Mutating a nanobody against a bacterial sugar phosphate isomerase/epimerase

The surface covered by this nanobody lay toward the C-terminal end of its target, a bacterial sugar phosphate isomerase/epimerase. It comprised a short strand, the loops on either side, the following helix and part of another helix.

Target sequence: MEAASYINQFQSKIVCFYFDCGNIMEYGWPDHWIKILGTRIAKVHIKEYSRKIAEKQGRGAGYGVKLLEGDVNWPAVMKALDDIGYNNWTTIEQPGGDSAEGLKDLYNRLTKIHAS

Starting binder sequence: QVQLQESGGGLVQAGGSLRLSCAASGSISPLDIMGWYRQAPGKQRELVAHSSIGGETYYADSVKGRFTISRDNAKNTVYLQMNSLKPEDTAVYYCNALEGISPFMMVMYWGQGTQVTVSS

Predicted starting complex, target first:
Amino acid sequence: MEAASYINQFQSKIVCFYFDCGNIMEYGWPDHWIKILGTRIAKVHIKEYSRKIAEKQGRGAGYGVKLLEGDVNWPAVMKALDDIGYNNWTTIEQPGGDSAEGLKDLYNRLTKIHAS
Amino acid sequence: QVQLQESGGGLVQAGGSLRLSCAASGSISPLDIMGWYRQAPGKQRELVAHSSIGGETYYADSVKGRFTISRDNAKNTVYLQMNSLKPEDTAVYYCNALEGISPFMMVMYWGQGTQVTVSS
């Protein structure tokens, strides 16, 4: 039920272009998967995940944390993206994107991620 | 799809000035945050300045008082006026933007970068 099962969840060629750093945490480590998928990755989705919370409260609860407050190794992810030559835009998922305060908070967290 | 295009980089002597521009194409609305990062060889990328659509600004301590960010929301363009330039300001400068598309979904865009070289 490993990588093949994960890929089947996306069910189309659009899926082959979309890599979600948070969703992959349920199946492994995002930096490892970036190396495996390589240039097949056309688009990257930045999302946090907490395995710690998921182990206690169920898989869905793991998505309820802000960037840098979960278990994704952002330095390793960013290095892996650099190594495969990814230089496209990204989509980001975090609560609070509908307010000036929420967008400012997100931008500050993304600054730390990209400085790593 | 939004694309960011930087211009205005170049070679300048210490004490001089440059003005960087970054135009966003492909969006009919002003972007929520636009800003500038820089990366010198062998160093980590760092935030230089950013400006929100509402006019709030931020500056890194290393550039406060020397650099001024401004934006023209009608043109979807951000500017960085760089005065009193020092050799340590030498870097590739990247335009960056954040767009909120829903309460939970945002998109971050990067430009290709423009070289700024400050000679002693």

Residues are numbered sequentially along each chain, not by an antibody convention. All structures and outcomes here came from computational predictions of the interface, and none was measured. Each round mutated the running best, initially the starting binder.

In round 1, Gly100Leu in CDR3 left the nanobody a weaker predicted binder. Neither it nor the starting design could be placed reliably on the target, so no contacts explained the loss. The mutation was dropped.

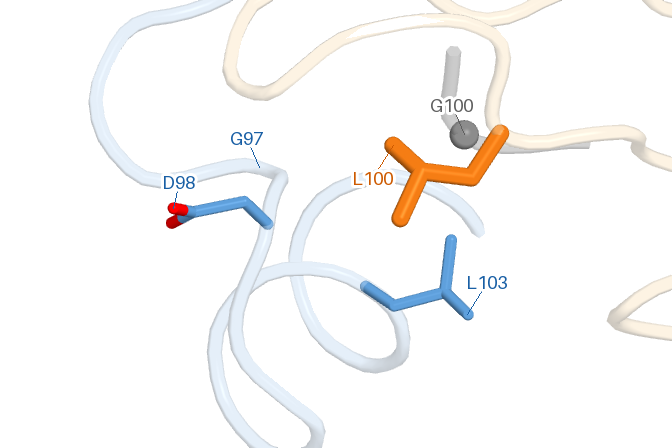
Gly100Leu with target Gly97, Asp98 and Leu103, showing the old side chain in gray, the new one in orange and target residues in blue. Throughout, dashed lines are the polar contacts of just the one model drawn; the discussion ignores those that don't recur across predictions.

Round 2 paired Ile33Trp in CDR1 with Glu56Gly in CDR2, and predicted binding deteriorated. The binder's placement remained uncertain, and the effect of adding a large ring could not be separated from that of removing a charge. Neither was kept.

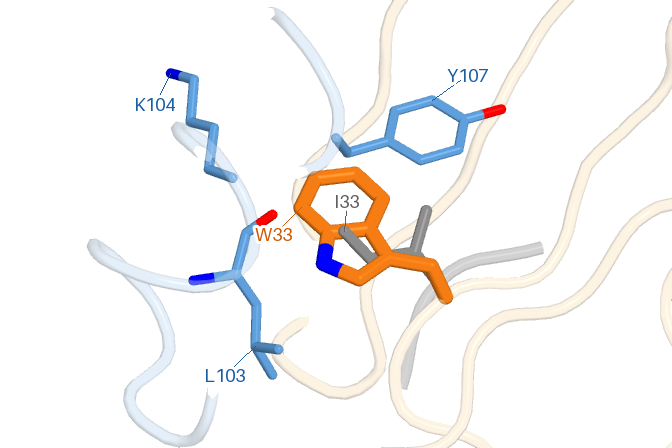
Ile33Trp with target Leu103, Lys104 and Tyr107.

Computationally, the round 3 binder, carrying Ile33Leu and Gly100Thr, bound unfavorably compared with the running best. Again there was no dependable binding geometry to interpret, and neither mutation could be blamed alone. The starting design stayed.

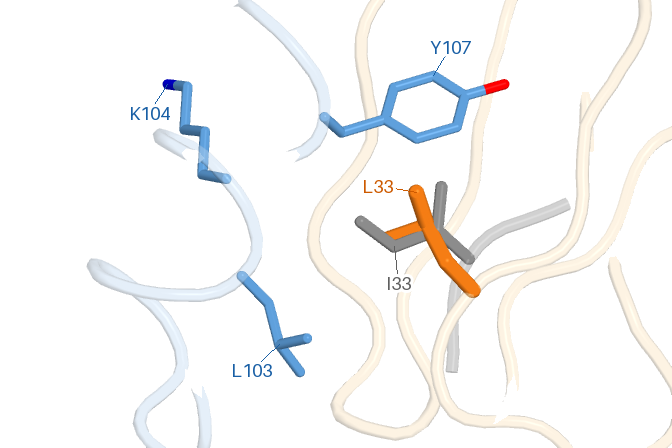
Ile33Leu with target Leu103, Lys104 and Tyr107.

My read on the prediction for round 4, Phe104Tyr in CDR3, was a probable gain in affinity. The binder now took a defined position, with its Tyr104 resting against target Pro95 and forming a backbone-to-backbone hydrogen bond with target Gln94. That bond did not use the added hydroxyl, so the contacts left tyrosine's advantage unexplained. This became the running best.

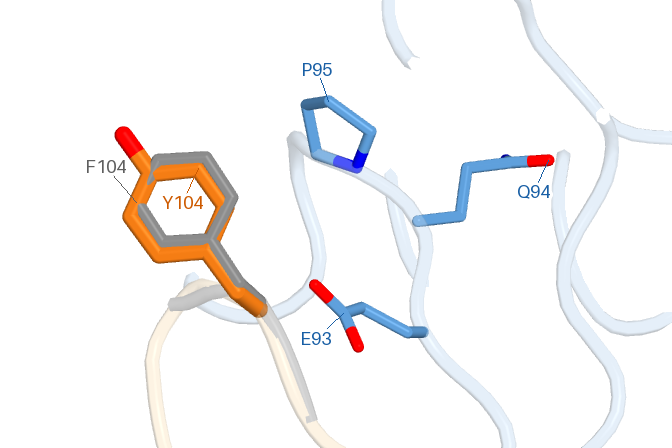
Phe104Tyr with target Glu93, Gln94 and Pro95.

In round 5, the Tyr104Leu variant's modelled grip was no tighter or looser than before. Leucine preserved the bond to target Gln94 and the contact with Pro95, while binder Met105 gained contact with target Glu93. An aromatic ring seemed unnecessary here, but Tyr104 stayed.

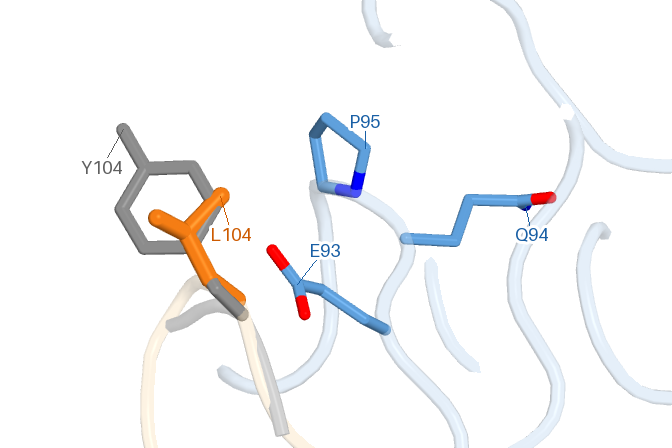
Tyr104Leu with target Glu93, Gln94 and Pro95.

In round 6, Ile33Tyr in CDR1 and Met106Ala in CDR3 together made the nanobody a stronger predicted binder. Tyr33 kept isoleucine's contacts with Leu103 and Tyr107 on the target helix and also reached its Lys104. Ala106 gave up methionine's packing against target Gln94, Gly97 and Leu106 but held the backbone hydrogen bond to Ile92.

Elsewhere, binder Met105 and Met108 gained contact with target Glu93 and His114, respectively, and binder Leu98 left target Leu106. The broader ring, reduced bulk beside the strand, or both may have helped. Both mutations were carried forward.

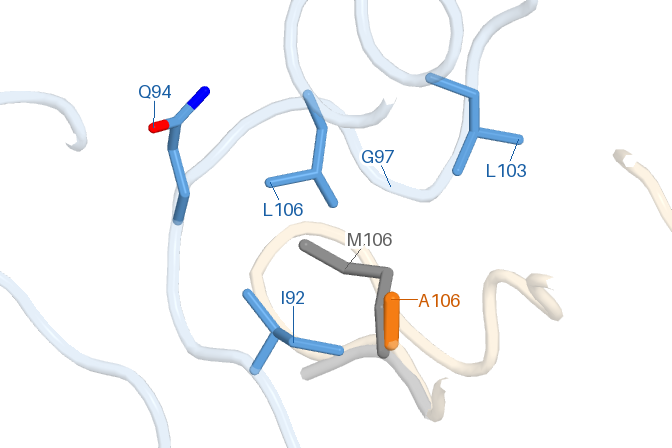
Met106Ala with target Ile92, Gln94, Gly97, Leu103 and Leu106.

Predicted binding improved after Met108Ala, the CDR3 mutation of round 7. Methionine had lain against target Tyr107, Leu110 and His114, whereas alanine retained only the backbone hydrogen bond to Thr90. New hydrogen bonds joined binder framework residues Tyr37 and Gln112 to target His114 and Asn87, respectively, and binder Leu98 met target Leu103.

In exchange, binder Asn96 and Gly111 lost their respective hydrogen bonds to target Tyr107 and Asn87, and binder Met105 left target His45. The smaller side chain plausibly let the framework settle against the helix, outweighing the lost packing. Ala108 was kept.

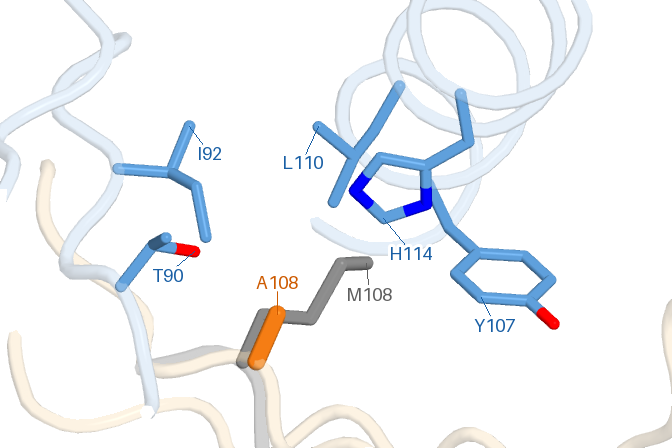
Met108Ala with target Thr90, Ile92, Tyr107, Leu110 and His114.

In round 8, the binder carrying Pro103Gly in CDR3 was computed to bind more favorably than the running best. Proline had simply leaned on target Asp98. Glycine's backbone hydrogen-bonded to that residue and to the backbone of target Leu103, and binder Tyr104 now touched Asp98 too. Proline lacks an amide hydrogen and restricts the chain, so glycine probably supplied both a donor and the freedom to orient it. The mutation joined the running best.

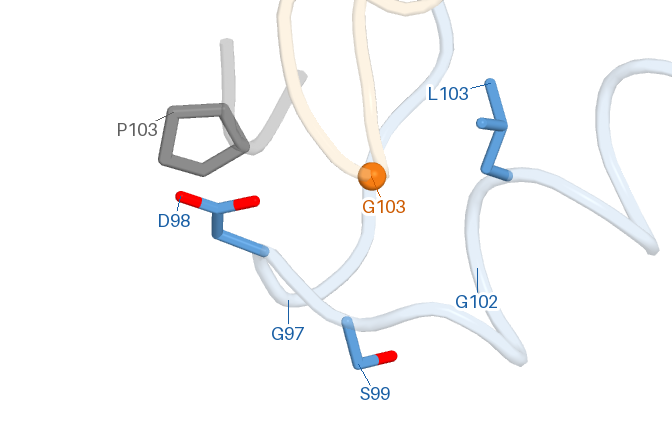
Pro103Gly, with the old binder laid onto the new pose, beside target Asp98, Ser99 and Leu103.

Round 9 combined His50Asn in CDR2 with Ala108Tyr, and I read the prediction as a probable large loss in affinity. Asn50 touched target Tyr107 as histidine had. Tyr108 kept the bond to target Thr90 and added packing against Ile92, Tyr107, Leu110 and His114, while binder Tyr33 and Tyr104 also gained contacts.

However, binder Tyr37 and Arg45 lost their hydrogen bonds to target His114, and Arg45 lost its salt bridge with target Asp82. The ring may have propped the framework away, although this round alone could not separate the mutations. Both were discarded.

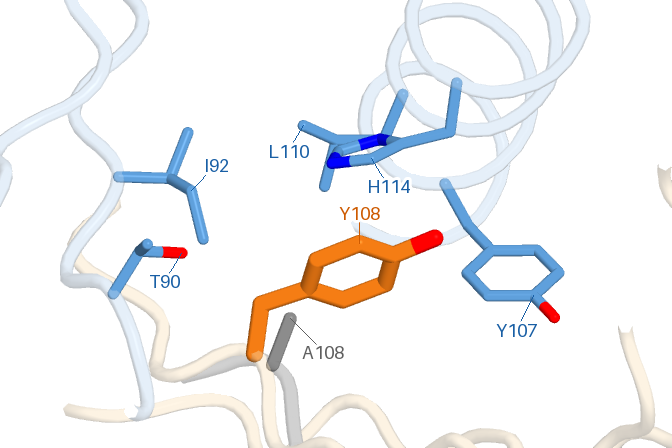
Ala108Tyr with target Thr90, Ile92, Tyr107, Leu110 and His114.

In round 10, the predicted grip of the CDR1 variant Asp32Ala was about as tight as before. Aspartate had rested on target Leu103, which alanine only grazed. Binder Gln1 also lost contact with target Trp89, and binder Gln112 its bond to target Asn87, suggesting that these interactions mattered little. Asp32 remained.

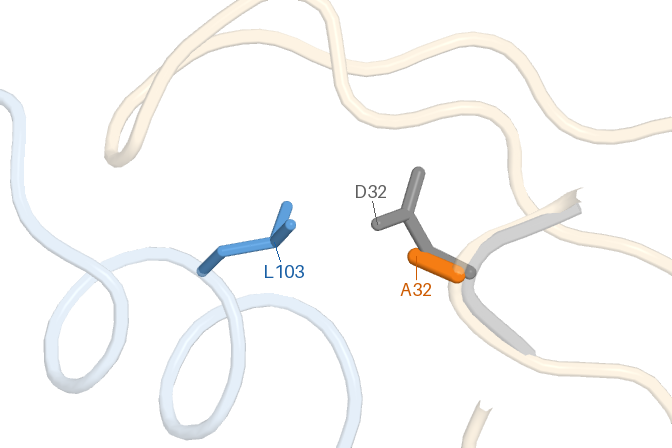
Asp32Ala with target Leu103.

In round 11, Leu98Asn in CDR3 left a far weaker predicted binder. Leucine had spanned target Leu103 and Tyr107, but asparagine reached only Tyr107. Binder Asp32 also left target Leu103, and binder Tyr37 and Arg45 lost their bonds to target His114. A polar amide probably suited this hydrophobic patch poorly, with effects spreading along the helix. Leu98 was retained.

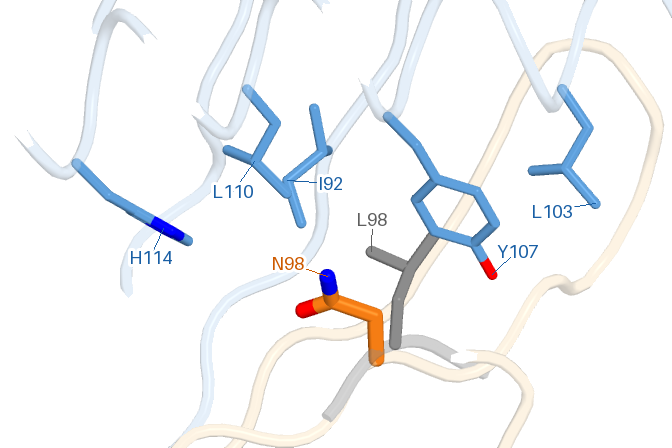
Leu98Asn with target Ile92, Leu103, Tyr107, Leu110 and His114.

Modelled binding after Asp32Thr, in round 12, remained comparable. Threonine lay against target Leu103 just as aspartate had, so the negative charge appeared dispensable. The running best was unchanged.

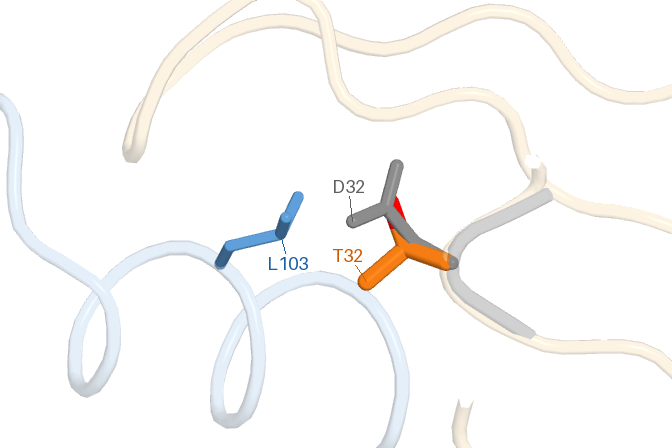
Asp32Thr with target Leu103.

Computationally, the round 13 binder carrying Tyr104His bound comparably to the running best. Histidine kept the backbone bond to target Gln94 but lost the packing against Asp98. Binder Gln44 gained contacts with target Ala115 and Ser116, while binder Gln112 lost its bond to target Asn87. These shifts apparently balanced out or counted for little, and Tyr104 stayed.

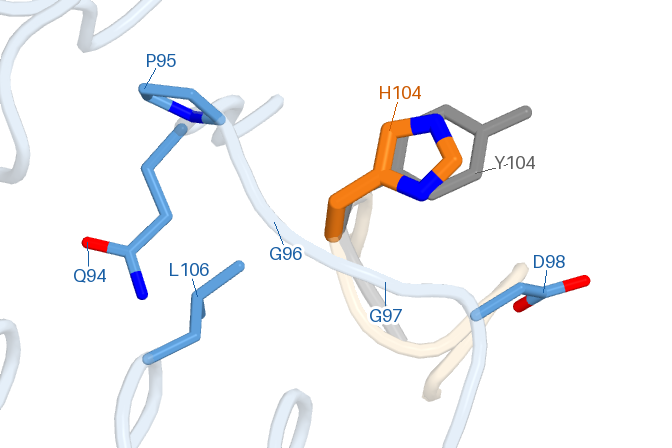
Tyr104His with target Gln94, Pro95, Gly96, Gly97 and Asp98.

For round 14, Met105Thr in CDR3, my read was probably no real difference in predicted affinity. Both residues touched target Glu93, suggesting that methionine's long nonpolar chain offered nothing special there. The mutation was not adopted.

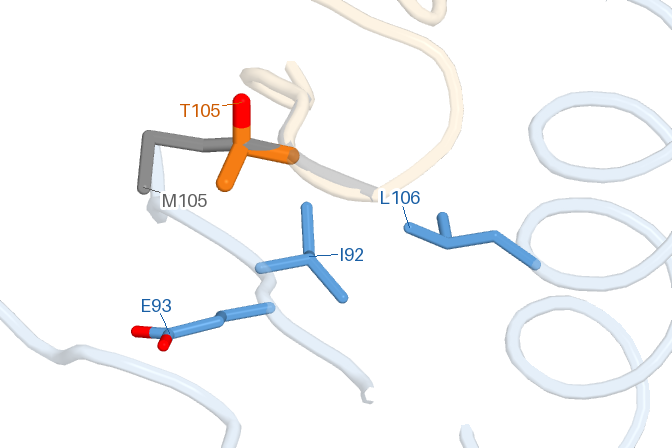
Met105Thr with target Ile92, Glu93 and Leu106.

In round 15, the Tyr104Trp variant's expected grip was neither tighter nor looser. Tryptophan added contact with target Glu93 while preserving the Asp98 packing and the Gln94 backbone bond. As with leucine and histidine, that bond seemed to matter more than side-chain size. Tyrosine was retained.

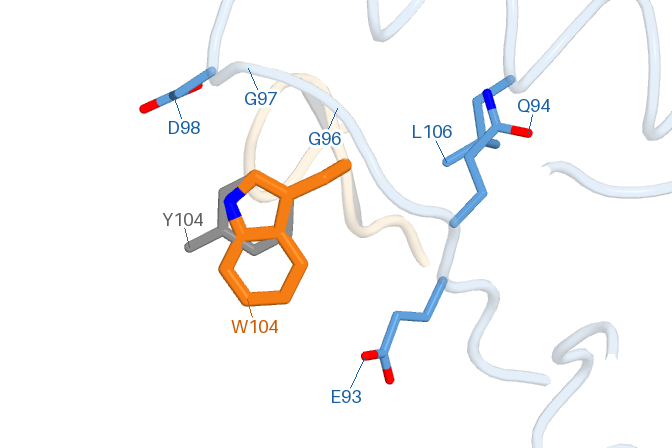
Tyr104Trp with target Glu93, Gln94 and Asp98.

In round 16, Tyr33Leu made the nanobody a much weaker predicted binder. Tyrosine had packed against target Tyr107, whereas leucine found no lasting partner. Binder Asp32 shifted from target Leu103 to Tyr107, and binder Leu98 reached target Leu110, but binder Arg45 lost its bond to target His114 and binder Leu47 left target Thr111. Tyrosine's reach and flat face likely helped seat the binder on the helix, and it stayed.

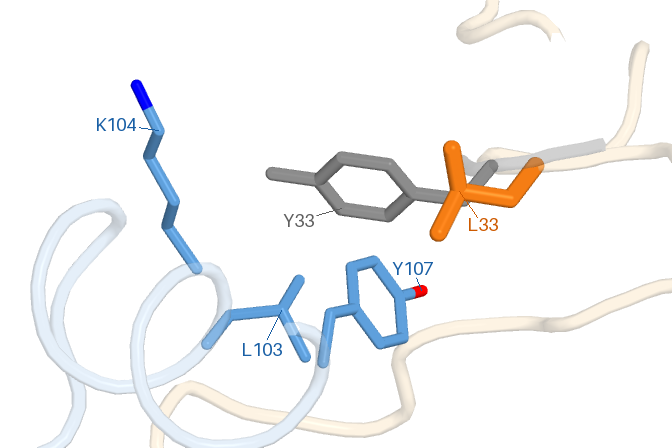
Tyr33Leu with target Leu103, Lys104 and Tyr107.

Predicted binding deteriorated after Asp32Leu in round 17. Old and new side chains both touched target Leu103, so the contacts did not explain the loss. Since alanine and threonine had been tolerated, a larger hydrophobic group may have fitted less well. The mutation was dropped.

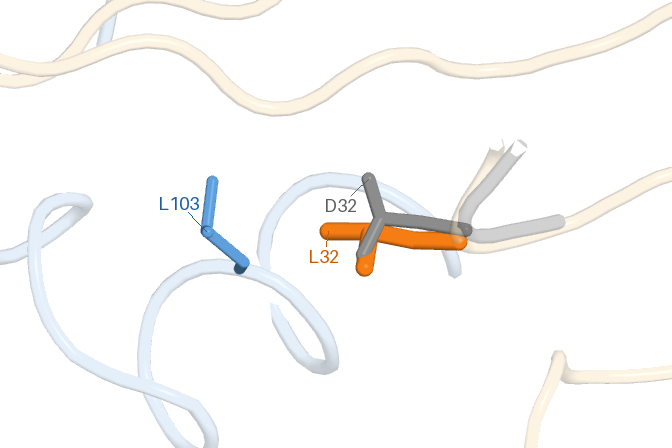
Asp32Leu with target Leu103.

In round 18, the binder carrying Ala108Phe was computed to bind far less favorably than the running best. Phenylalanine kept the bond to target Thr90 and added packing against Ile92, Tyr107, Leu110 and His114, and binder Tyr33 and Tyr104 gained contacts. Yet binder Tyr37 and Arg45 again lost their bonds to target His114, and Arg45 its salt bridge with target Asp82. With binder His50 untouched, a ring at position 108 was enough to cause this pattern, probably by acting as a wedge. Ala108 stayed.

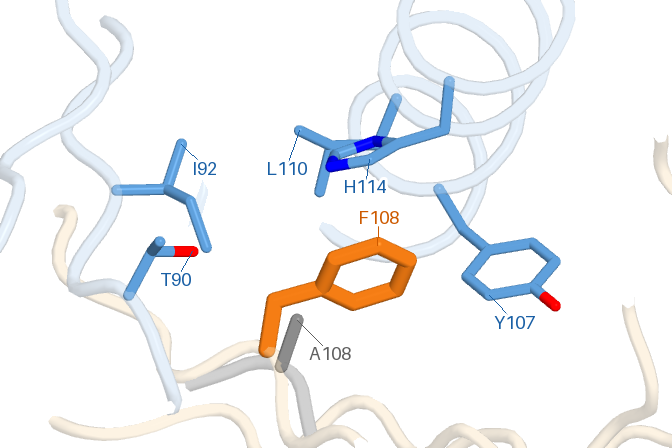
Ala108Phe with target Thr90, Ile92, Tyr107, Leu110 and His114.

The best design overall came from round 8 and carried Ile33Tyr, Pro103Gly, Phe104Tyr, Met106Ala and Met108Ala. It was predicted to bind far better than the start, through a confidently modelled interface.

Final binder sequence: QVQLQESGGGLVQAGGSLRLSCAASGSISPLDYMGWYRQAPGKQRELVAHSSIGGETYYADSVKGRFTISRDNAKNTVYLQMNSLKPEDTAVYYCNALEGISGYMAVAYWGQGTQVTVSS

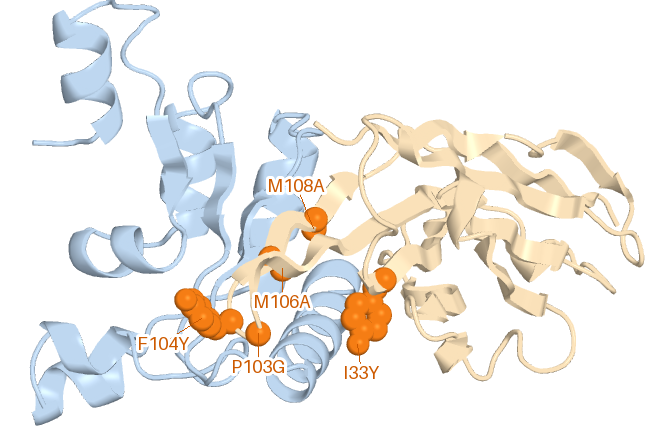
The whole final complex, with the target in pale blue, the binder in pale orange and side chains that differ from the start as orange spheres.

Against this target, the predictions favored a CDR3 that bonded through its backbone, with binder positions 104, 106 and 108 pairing with target Gln94, Ile92 and Thr90, respectively. They preferred glycine to proline at binder position 103 and a small alanine at 108, while alanine at 106 was never tested alone. Binder position 104 accepted tyrosine, leucine, histidine or tryptophan, although the starting phenylalanine fared worse, and 105 accepted methionine or threonine.

Along the target helix, they favored tyrosine at binder position 33 against target Tyr107, hydrophobic leucine at 98 across target Leu103 and Tyr107, and a small or polar residue at 32. The binder substitutions to avoid were leucine at 32 or 33, asparagine at 98 and a bulky ring at 108. Extra packing was a poor trade when it cost the binder's framework residues Tyr37 and Arg45 their predicted hold on target His114 and Asp82.